A helical protein surface that mixes oily, polar and charged side chains poses a problem of compensation. Covering the oily groups is favorable, but each polar group stripped of water needs a new partner. Here that surface belongs to the regulatory protein SoxS from Hafniaceae, and the binder is an antibody Fv. All structures and outcomes below are computed predictions, not measurements, and real binding may differ.

The target sequence is: MKREKCVIQSFPAVIDWINENIHQGINAADVIRISGYSRSYFLREFQLHHGVSVSSFIKTTRLKASAQKLISTELKIFEVAQEMGFPSQSTFCQIFKGYFNMSPTEFRYRSMRPTML

The starting design is: VH: DVQLQESGPSLVKPSQTLSLTCSVTGDSITSNPWSWIRKFPGNRLEYMGYVDRRGSTYYNPSLKSRISITRDTSKNQYYLDLNSVTTEDTATYYCANGALAYWGQGTLVTVSA VL: DIVLTQSPATLSVTPGNSVSLSCRASQSVIILLHWYQQKSHESPRLLIKADDTRASGIPSRFSGSGSGTDFTLSINSVETEDFGMYFCQQYSGSPRTFGGGTKLEIK

Predicted complex (target, then binder):
Amino acid sequence: MKREKCVIQSFPAVIDWINENIHQGINAADVIRISGYSRSYFLREFQLHHGVSVSSFIKTTRLKASAQKLISTELKIFEVAQEMGFPSQSTFCQIFKGYFNMSPTEFRYRSMRPTML
Amino acid sequence: DVQLQESGPSLVKPSQTLSLTCSVTGDSITSNPWSWIRKFPGNRLEYMGYVDRRGSTYYNPSLKSRISITRDTSKNQYYLDLNSVTTEDTATYYCANGALAYWGQGTLVTVSA
Amino acid sequence: DIVLTQSPATLSVTPGNSVSLSCRASQSVIILLHWYQQKSHESPRLLIKADDTRASGIPSRFSGSGSGTDFTLSINSVETEDFGMYFCQQYSGSPRTFGGGTKLEIK
């Protein structure tokens, strides 16, 4: 008899796993798989414990991690997009601009130089 | 819509068990995880633990062997038992849902000889 | 345990002015930080969930921002009903923890 797959016993541990793996292009399906719960149970429990969907959480976390990588490294925009698991630079820039209301290039520039404003 | 109400004694002697009930209306006890939180004098809040929709529990390690959270689905209630209390357990106790969006009114429990 | 340090402890403001309340975490909580208001003799009221999302029914003058370890609750044009205690709470690490609070009071 196989031992049941290790089940994450609390949603803080799921959050830790997301944080540790966000650079690998994880999605909600990956999180559900590692959690060991059924899809419907996990999605509902995550929402009930956190007040946000797991997909929204992953998306926002990835975008904020990308913003930090833009500040802390000299990687080109396409390299940041690739390392953060976006399917293309174009997709990354579109989603980033929708969230931050500026391009990744503009975001980096403003963050590296105090605004003249 | 969802309402939570704490009930139980306001005074407990040291070394005894503090037992509280949370009555839930407007939602089924099996449709949400449910939490206990306490607020000490001086405004410090402590998350105590939860019971999830399947009846599994999580407890704050600071309370681990002293705390028990249980539920009765037929009464739509869940419970806090805190064993071996001391005066340091004097606090206002709140029940809340898992996301801490809906809170009860709170009940002050004083632990005093 | 993740320690949340709120500053200032007390903030006096004239209604109509804007304020910012700080919450600093001892380690990253990513974006999993809630803000609560608690007025005298009331239970806590959820204002902001997951860093920057307003809870249902919360006026738009409340906004959250930040990520990682540094978080801010902003109240644009404070109203008399806004006075009371404000707490941050994280649910990234186990156990969930709360900040020590900021008292917002009328100047």

Residues are numbered sequentially along each chain, not by an antibody convention. The starting design has no reliably predicted position on the target.

The first candidate, heavy-chain P33L with light-chain R96E, ranks worse than the start. It replaces a rigid proline in CDR-H1 and reverses a charge in CDR-L3. Neither design docks convincingly, so contacts cannot explain the difference, and both edits are dropped.

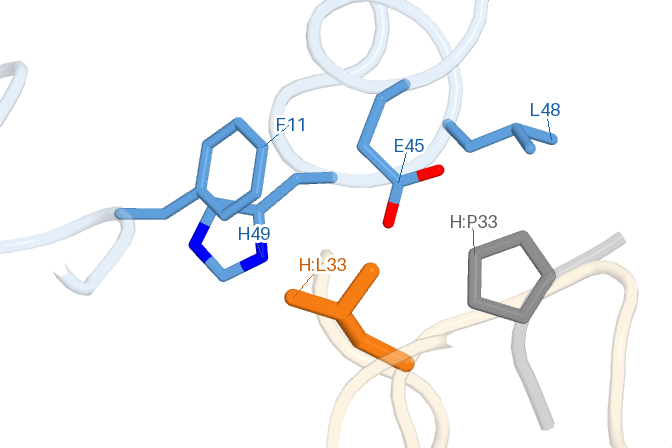
Heavy-chain P33L is shown with target Phe11, Glu45, Leu48 and His49, with the old side chain gray, the new one orange and target residues blue. Here and below, any dashes link polar atoms that lie close in one sampled model; the text counts only contacts that most of the models share.

Heavy-chain I29V with light-chain Y91S far outperforms the start in silico. A defined complex emerges, in which light-chain Ser91 of CDR-L3 hydrogen-bonds to target His50, while heavy-chain Val29 of CDR-H1 makes no lasting contact. A small hydroxyl side chain may fit where tyrosine cannot, although the edits are not tested separately. This becomes the best design so far.

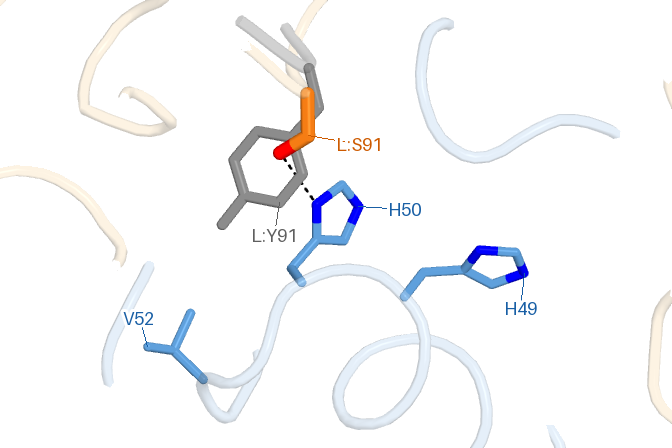
Light-chain Y91S is shown with target His49, His50 and Val52.

Light-chain D52G, in CDR-L2, is predicted to improve binding. The aspartate forms a salt bridge with target Lys64 and a hydrogen bond to Tyr99, whereas glycine only grazes Tyr99. However, neighboring light-chain Asp51 now packs against target Val52 and hydrogen-bonds to Ser56 and, through its backbone, to Tyr99. Heavy-chain Asp52 also escapes the like charge of target Glu45, though some packing is lost elsewhere. Giving up a salt bridge apparently lets the loop settle better, and the edit is kept.

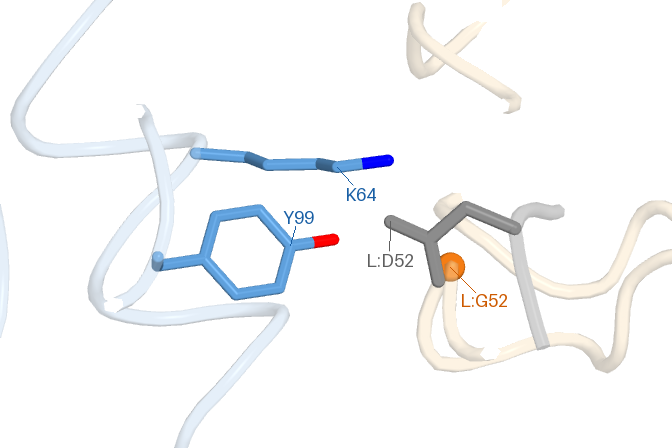
Light-chain D52G is shown with target Lys64 and Tyr99.

The light-chain candidate D51T/R96G is far inferior by the score to the best design so far. It removes the Asp51 side chain that bonds to target Ser56 and the Arg96 side chain that bonds to target His49 and its backbone. The complex is no longer placed reliably, and either loss could be responsible.

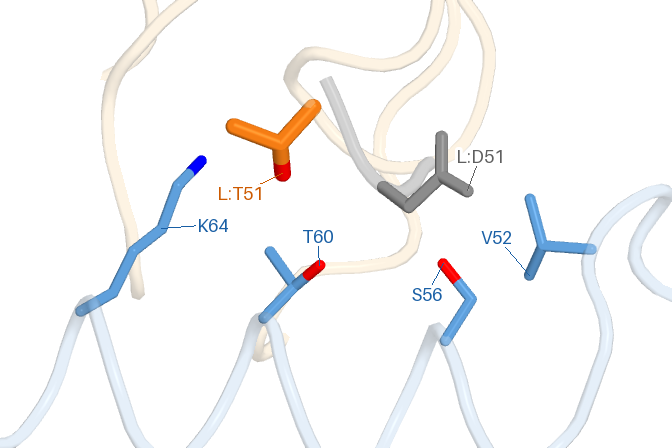
Light-chain D51T, laid onto the earlier design's pose, is shown with target Val52, Ser56, Thr60 and Lys64.

Heavy-chain N32D with light-chain R96K ranks better. Heavy-chain position 32, in CDR-H1, only brushes target Leu48 with either residue. Light-chain Lys96 keeps the hydrogen bond to the backbone of target His49 but gives up the one to its side chain. Meanwhile, the light-chain Ser91 backbone gains a bond to target His50, and heavy-chain Arg53 packs against target Arg44. Lysine's smaller tip may allow a closer fit, but the credit cannot be divided. Both edits are carried forward.

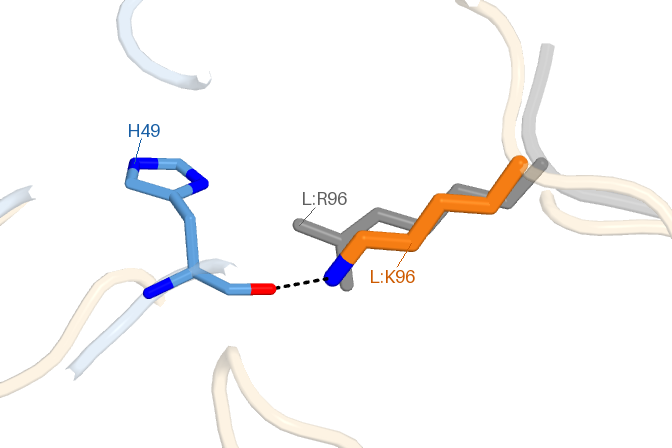
Light-chain R96K is shown with target His49.

Light-chain S92P is predicted to destabilize the complex greatly. Serine and proline alike make only marginal contact with target Pro12, but adjacent light-chain Ser91 loses its backbone bond to target His50. Proline restricts backbone geometry and probably distorts this part of CDR-L3.

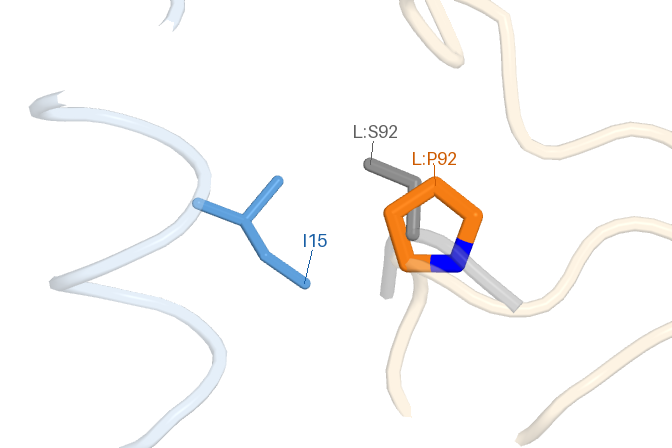
Light-chain S92P is shown with target Ile15.

Light-chain S91F/K96R also underperforms by a wide margin in silico. Phe91 packs against target His50 in place of serine's hydrogen bonding, while Arg96 still reaches the His49 backbone. Light-chain His34 gains a bond to the target His50 backbone, but light-chain Ile30, Leu32 and Ala50 lose packing on target Ile15, His50 and Val52, respectively. The ring may crowd its neighbors away, although the arginine could contribute.

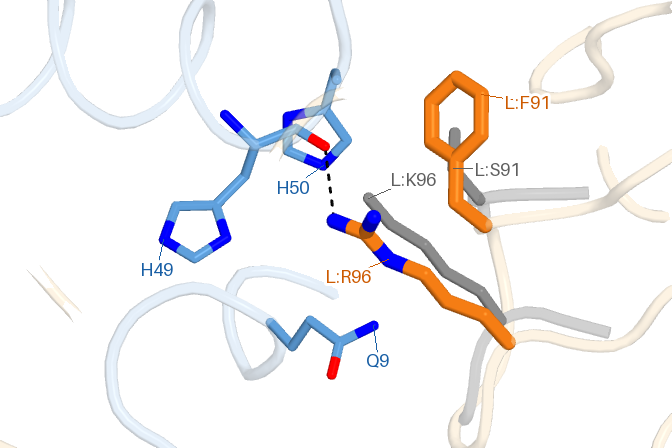
Light-chain S91F/K96R is shown with target Gln9, His49 and His50.

Light-chain L32I, in CDR-L1, ranks far worse. Leucine nestles among target Ile15, His50 and Phe57, whereas the isoleucine variant finds no dependable placement. The two residues are isomers, so shape is the likely cause: isoleucine branches closer to the backbone.

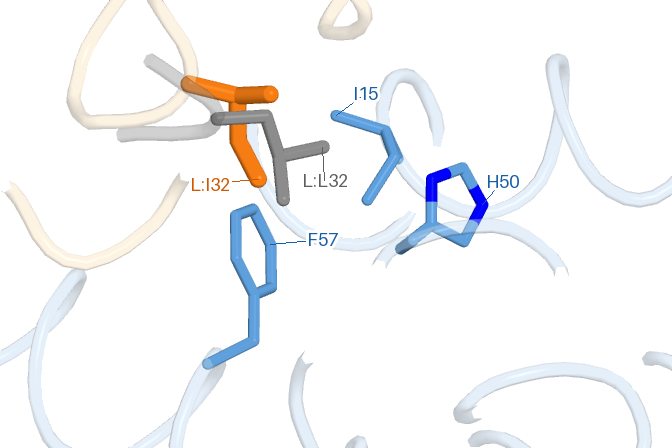
Light-chain L32I is shown with target Ile15, His50 and Phe57.

Heavy-chain R53L/A99K is predicted to impair binding severely. Arg53 of CDR-H2, despite lying near the like charge of target Arg44, packs against Arg44 and Leu48 and forms a salt bridge with Glu45. Leucine retains only the Arg44 packing. In CDR-H3, the backbone-to-backbone bond from Ala99 to target Leu48 gives way to lysine packing on Gln47. The binder shifts, and heavy-chain Pro33 and Tyr50 leave target His49. The lost polar bonds plausibly help hold the heavy chain in register.

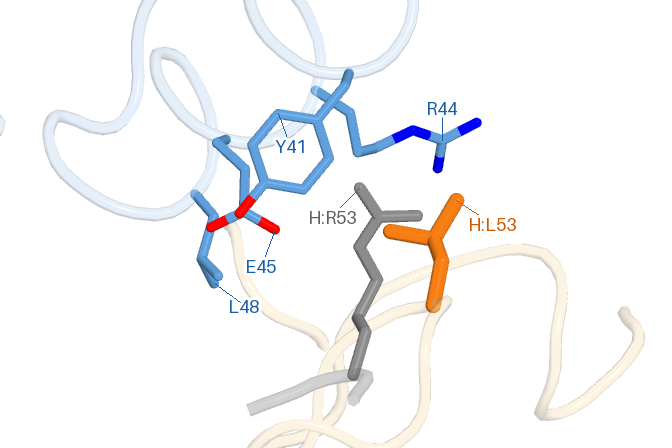
Heavy-chain R53L is shown with target Tyr41, Arg44, Glu45 and Leu48.

Light-chain L32F is far inferior by the score. Leucine's packing on target Ile15, His50 and Phe57 again gives way to an uncertain placement. Since both an isomer and a larger aromatic residue fare poorly, hydrophobicity alone seems insufficient here.

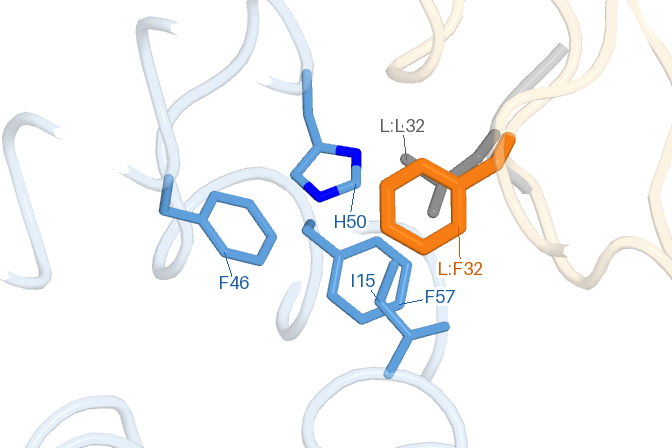
Light-chain L32F is shown with target Ile15, Phe46, His50 and Phe57.

Heavy-chain D52T with light-chain S91D ranks far worse. Heavy-chain Asp52 of CDR-H2 hydrogen-bonds to target Gln9, and light-chain Ser91 to His50. With both replaced, the antibody docks differently: Thr52 skims target Glu74, and Asp91 skims Ile71, Arg110 and Ser111. Such faint contacts seem a poor exchange, though neither edit can be singled out.

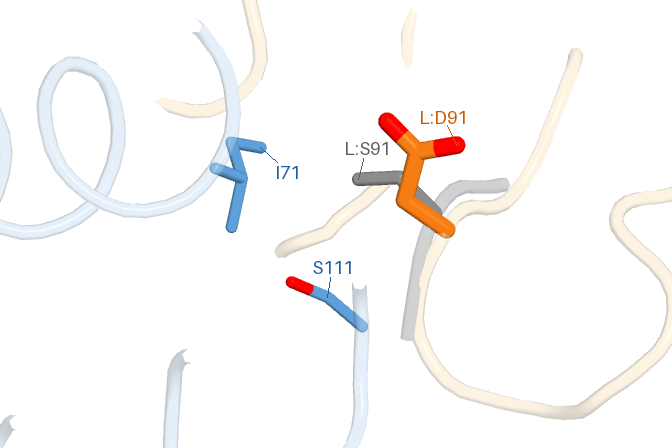
Light-chain S91D is shown with target Ile71 and Ser111, with the old binder laid onto the new pose.

Heavy-chain R54V with light-chain G52R greatly underperforms in silico. Valine loses the CDR-H2 arginine's packing on target Tyr41. Light-chain Arg52 packs against and hydrogen-bonds to target Tyr99, but brings positive charge close to Lys64. Light-chain Asp51 now pairs with Lys64 and abandons target Val52, Ser56 and Tyr99. As with the original aspartate, a side chain at light-chain position 52 may keep Asp51 from those partners.

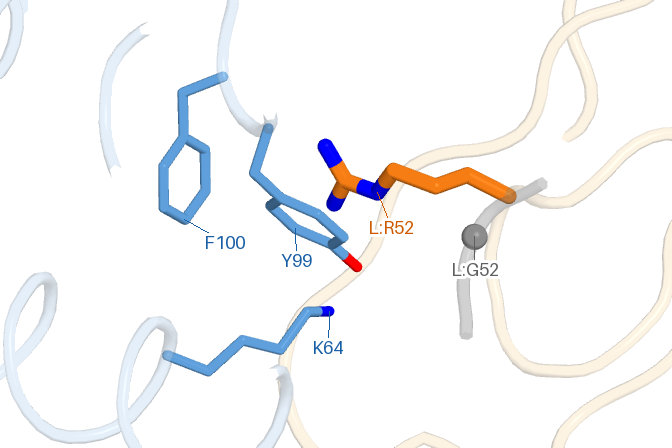
Light-chain G52R is shown with target Lys64, Tyr99 and Phe100.

Light-chain L33I/K96R is predicted to destabilize the complex substantially. Position 33 in CDR-L1 has no persistent target contact with either residue. Arg96 regains its bond to the side chain of target His49, yet light-chain Ser91 loses its backbone bond to His50, and light-chain Ala50 leaves target Val52. The arginine may displace its neighbors, or the isoleucine may reshape the loop from within.

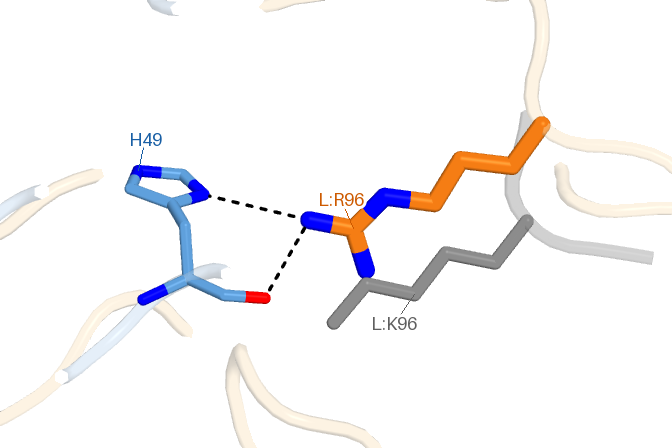
Light-chain K96R is shown with target His49.

Heavy-chain P33A with light-chain I30F is predicted to impair binding greatly. Compared with proline, heavy-chain Ala33 keeps target Leu48 but loses His49. Compared with isoleucine, light-chain Phe30 of CDR-L1 keeps target Ile15 and Asn19 but loses Phe57. The binder shifts, breaking the salt bridge from heavy-chain Arg53 to target Glu45. Either change of shape could unseat it.

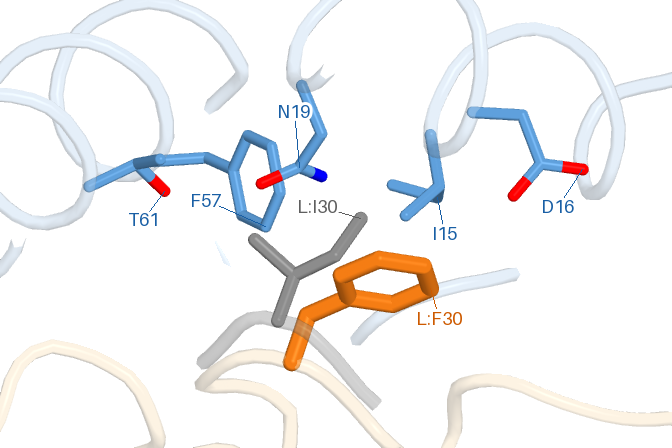
Light-chain I30F is shown with target Ile15, Asp16, Asn19, Phe57 and Thr61.

Light-chain I31V, in CDR-L1, ranks far worse. Isoleucine packs against target Phe57 and Thr60, while the shorter valine contacts Phe57 and Lys64. Light-chain Ser91 also loses its backbone bond to target His50, suggesting that removing a single carbon disturbs the fit beyond the edited loop.

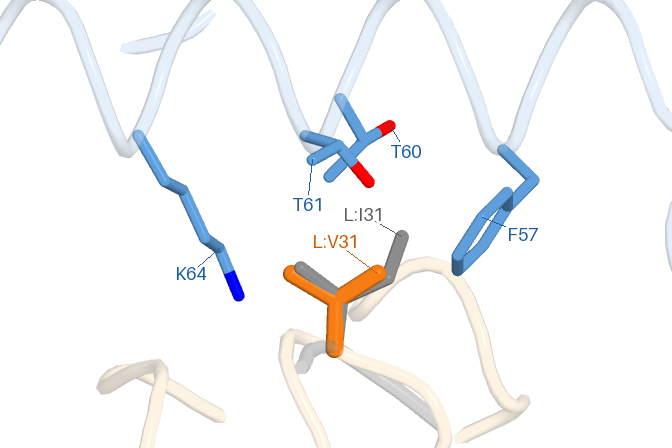
Light-chain I31V is shown with target Phe57, Thr60, Thr61 and Lys64.

Light-chain S94A, in CDR-L3, is about level by the score. Serine only just reaches target Ser10 and alanine makes no stable contact, so the hydroxyl appears to contribute little. The edit is not kept.

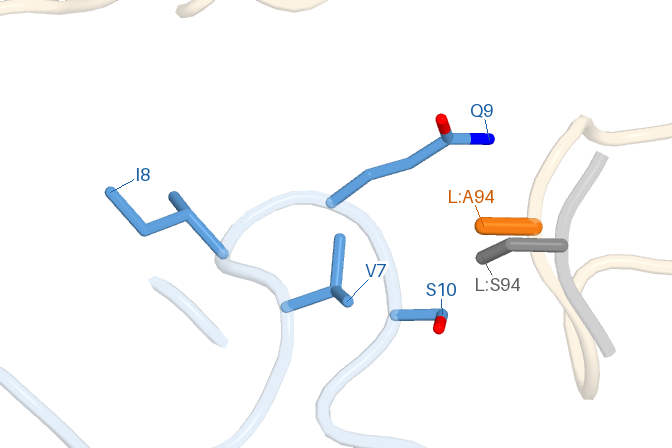
Light-chain S94A is shown with target Val7, Ile8, Gln9 and Ser10.

The best design overall carries heavy-chain I29V/N32D and light-chain D52G/Y91S/R96K. It ranks far better than the start, and its interface is predicted with confidence.

The final design is: VH: DVQLQESGPSLVKPSQTLSLTCSVTGDSVTSDPWSWIRKFPGNRLEYMGYVDRRGSTYYNPSLKSRISITRDTSKNQYYLDLNSVTTEDTATYYCANGALAYWGQGTLVTVSA VL: DIVLTQSPATLSVTPGNSVSLSCRASQSVIILLHWYQQKSHESPRLLIKADGTRASGIPSRFSGSGSGTDFTLSINSVETEDFGMYFCQQSSGSPKTFGGGTKLEIK

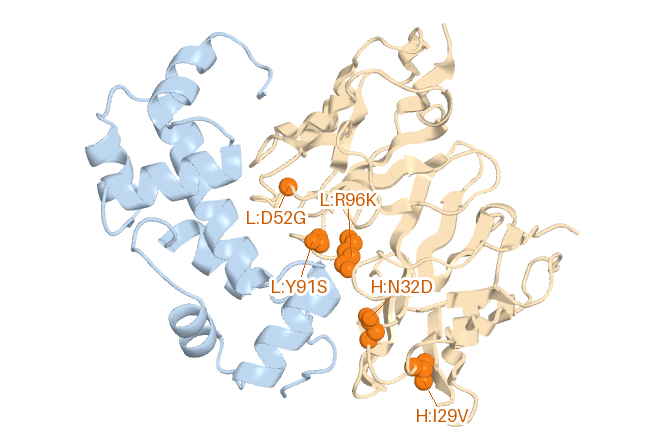
The whole final complex is shown with the target pale blue, the binder pale orange and the side chains that differ from the start as orange spheres.

For this target, the predictions favor closely fitted aliphatic side chains beside a set of hydrogen bonds. Light-chain Ile30, Ile31 and Leu32 cover the patch around target Ile15 and Phe57, and single edits show that the latter two are sensitive even to conservative changes. Target His50 is best served by a small, neutral hydroxyl at light-chain position 91, and the His49 backbone by a positive donor at position 96, with lysine favored in the combinations tried. Glycine at light-chain position 52 appears to let Asp51 engage target Val52, Ser56 and Tyr99.

On the heavy chain, the favored design keeps Pro33 and Tyr50 against target His49, Asp52 bonded to Gln9, Arg53 paired with Glu45, Arg54 against Tyr41 and the Ala99 backbone bonded to Leu48, although none of these is tested alone. The predictions argue against proline at light-chain position 92 and, less directly, against aromatic bulk at light-chain positions 30 and 91 or charge at 52 and 91. Above all, they disfavor a new contact that comes at the expense of the fit around it.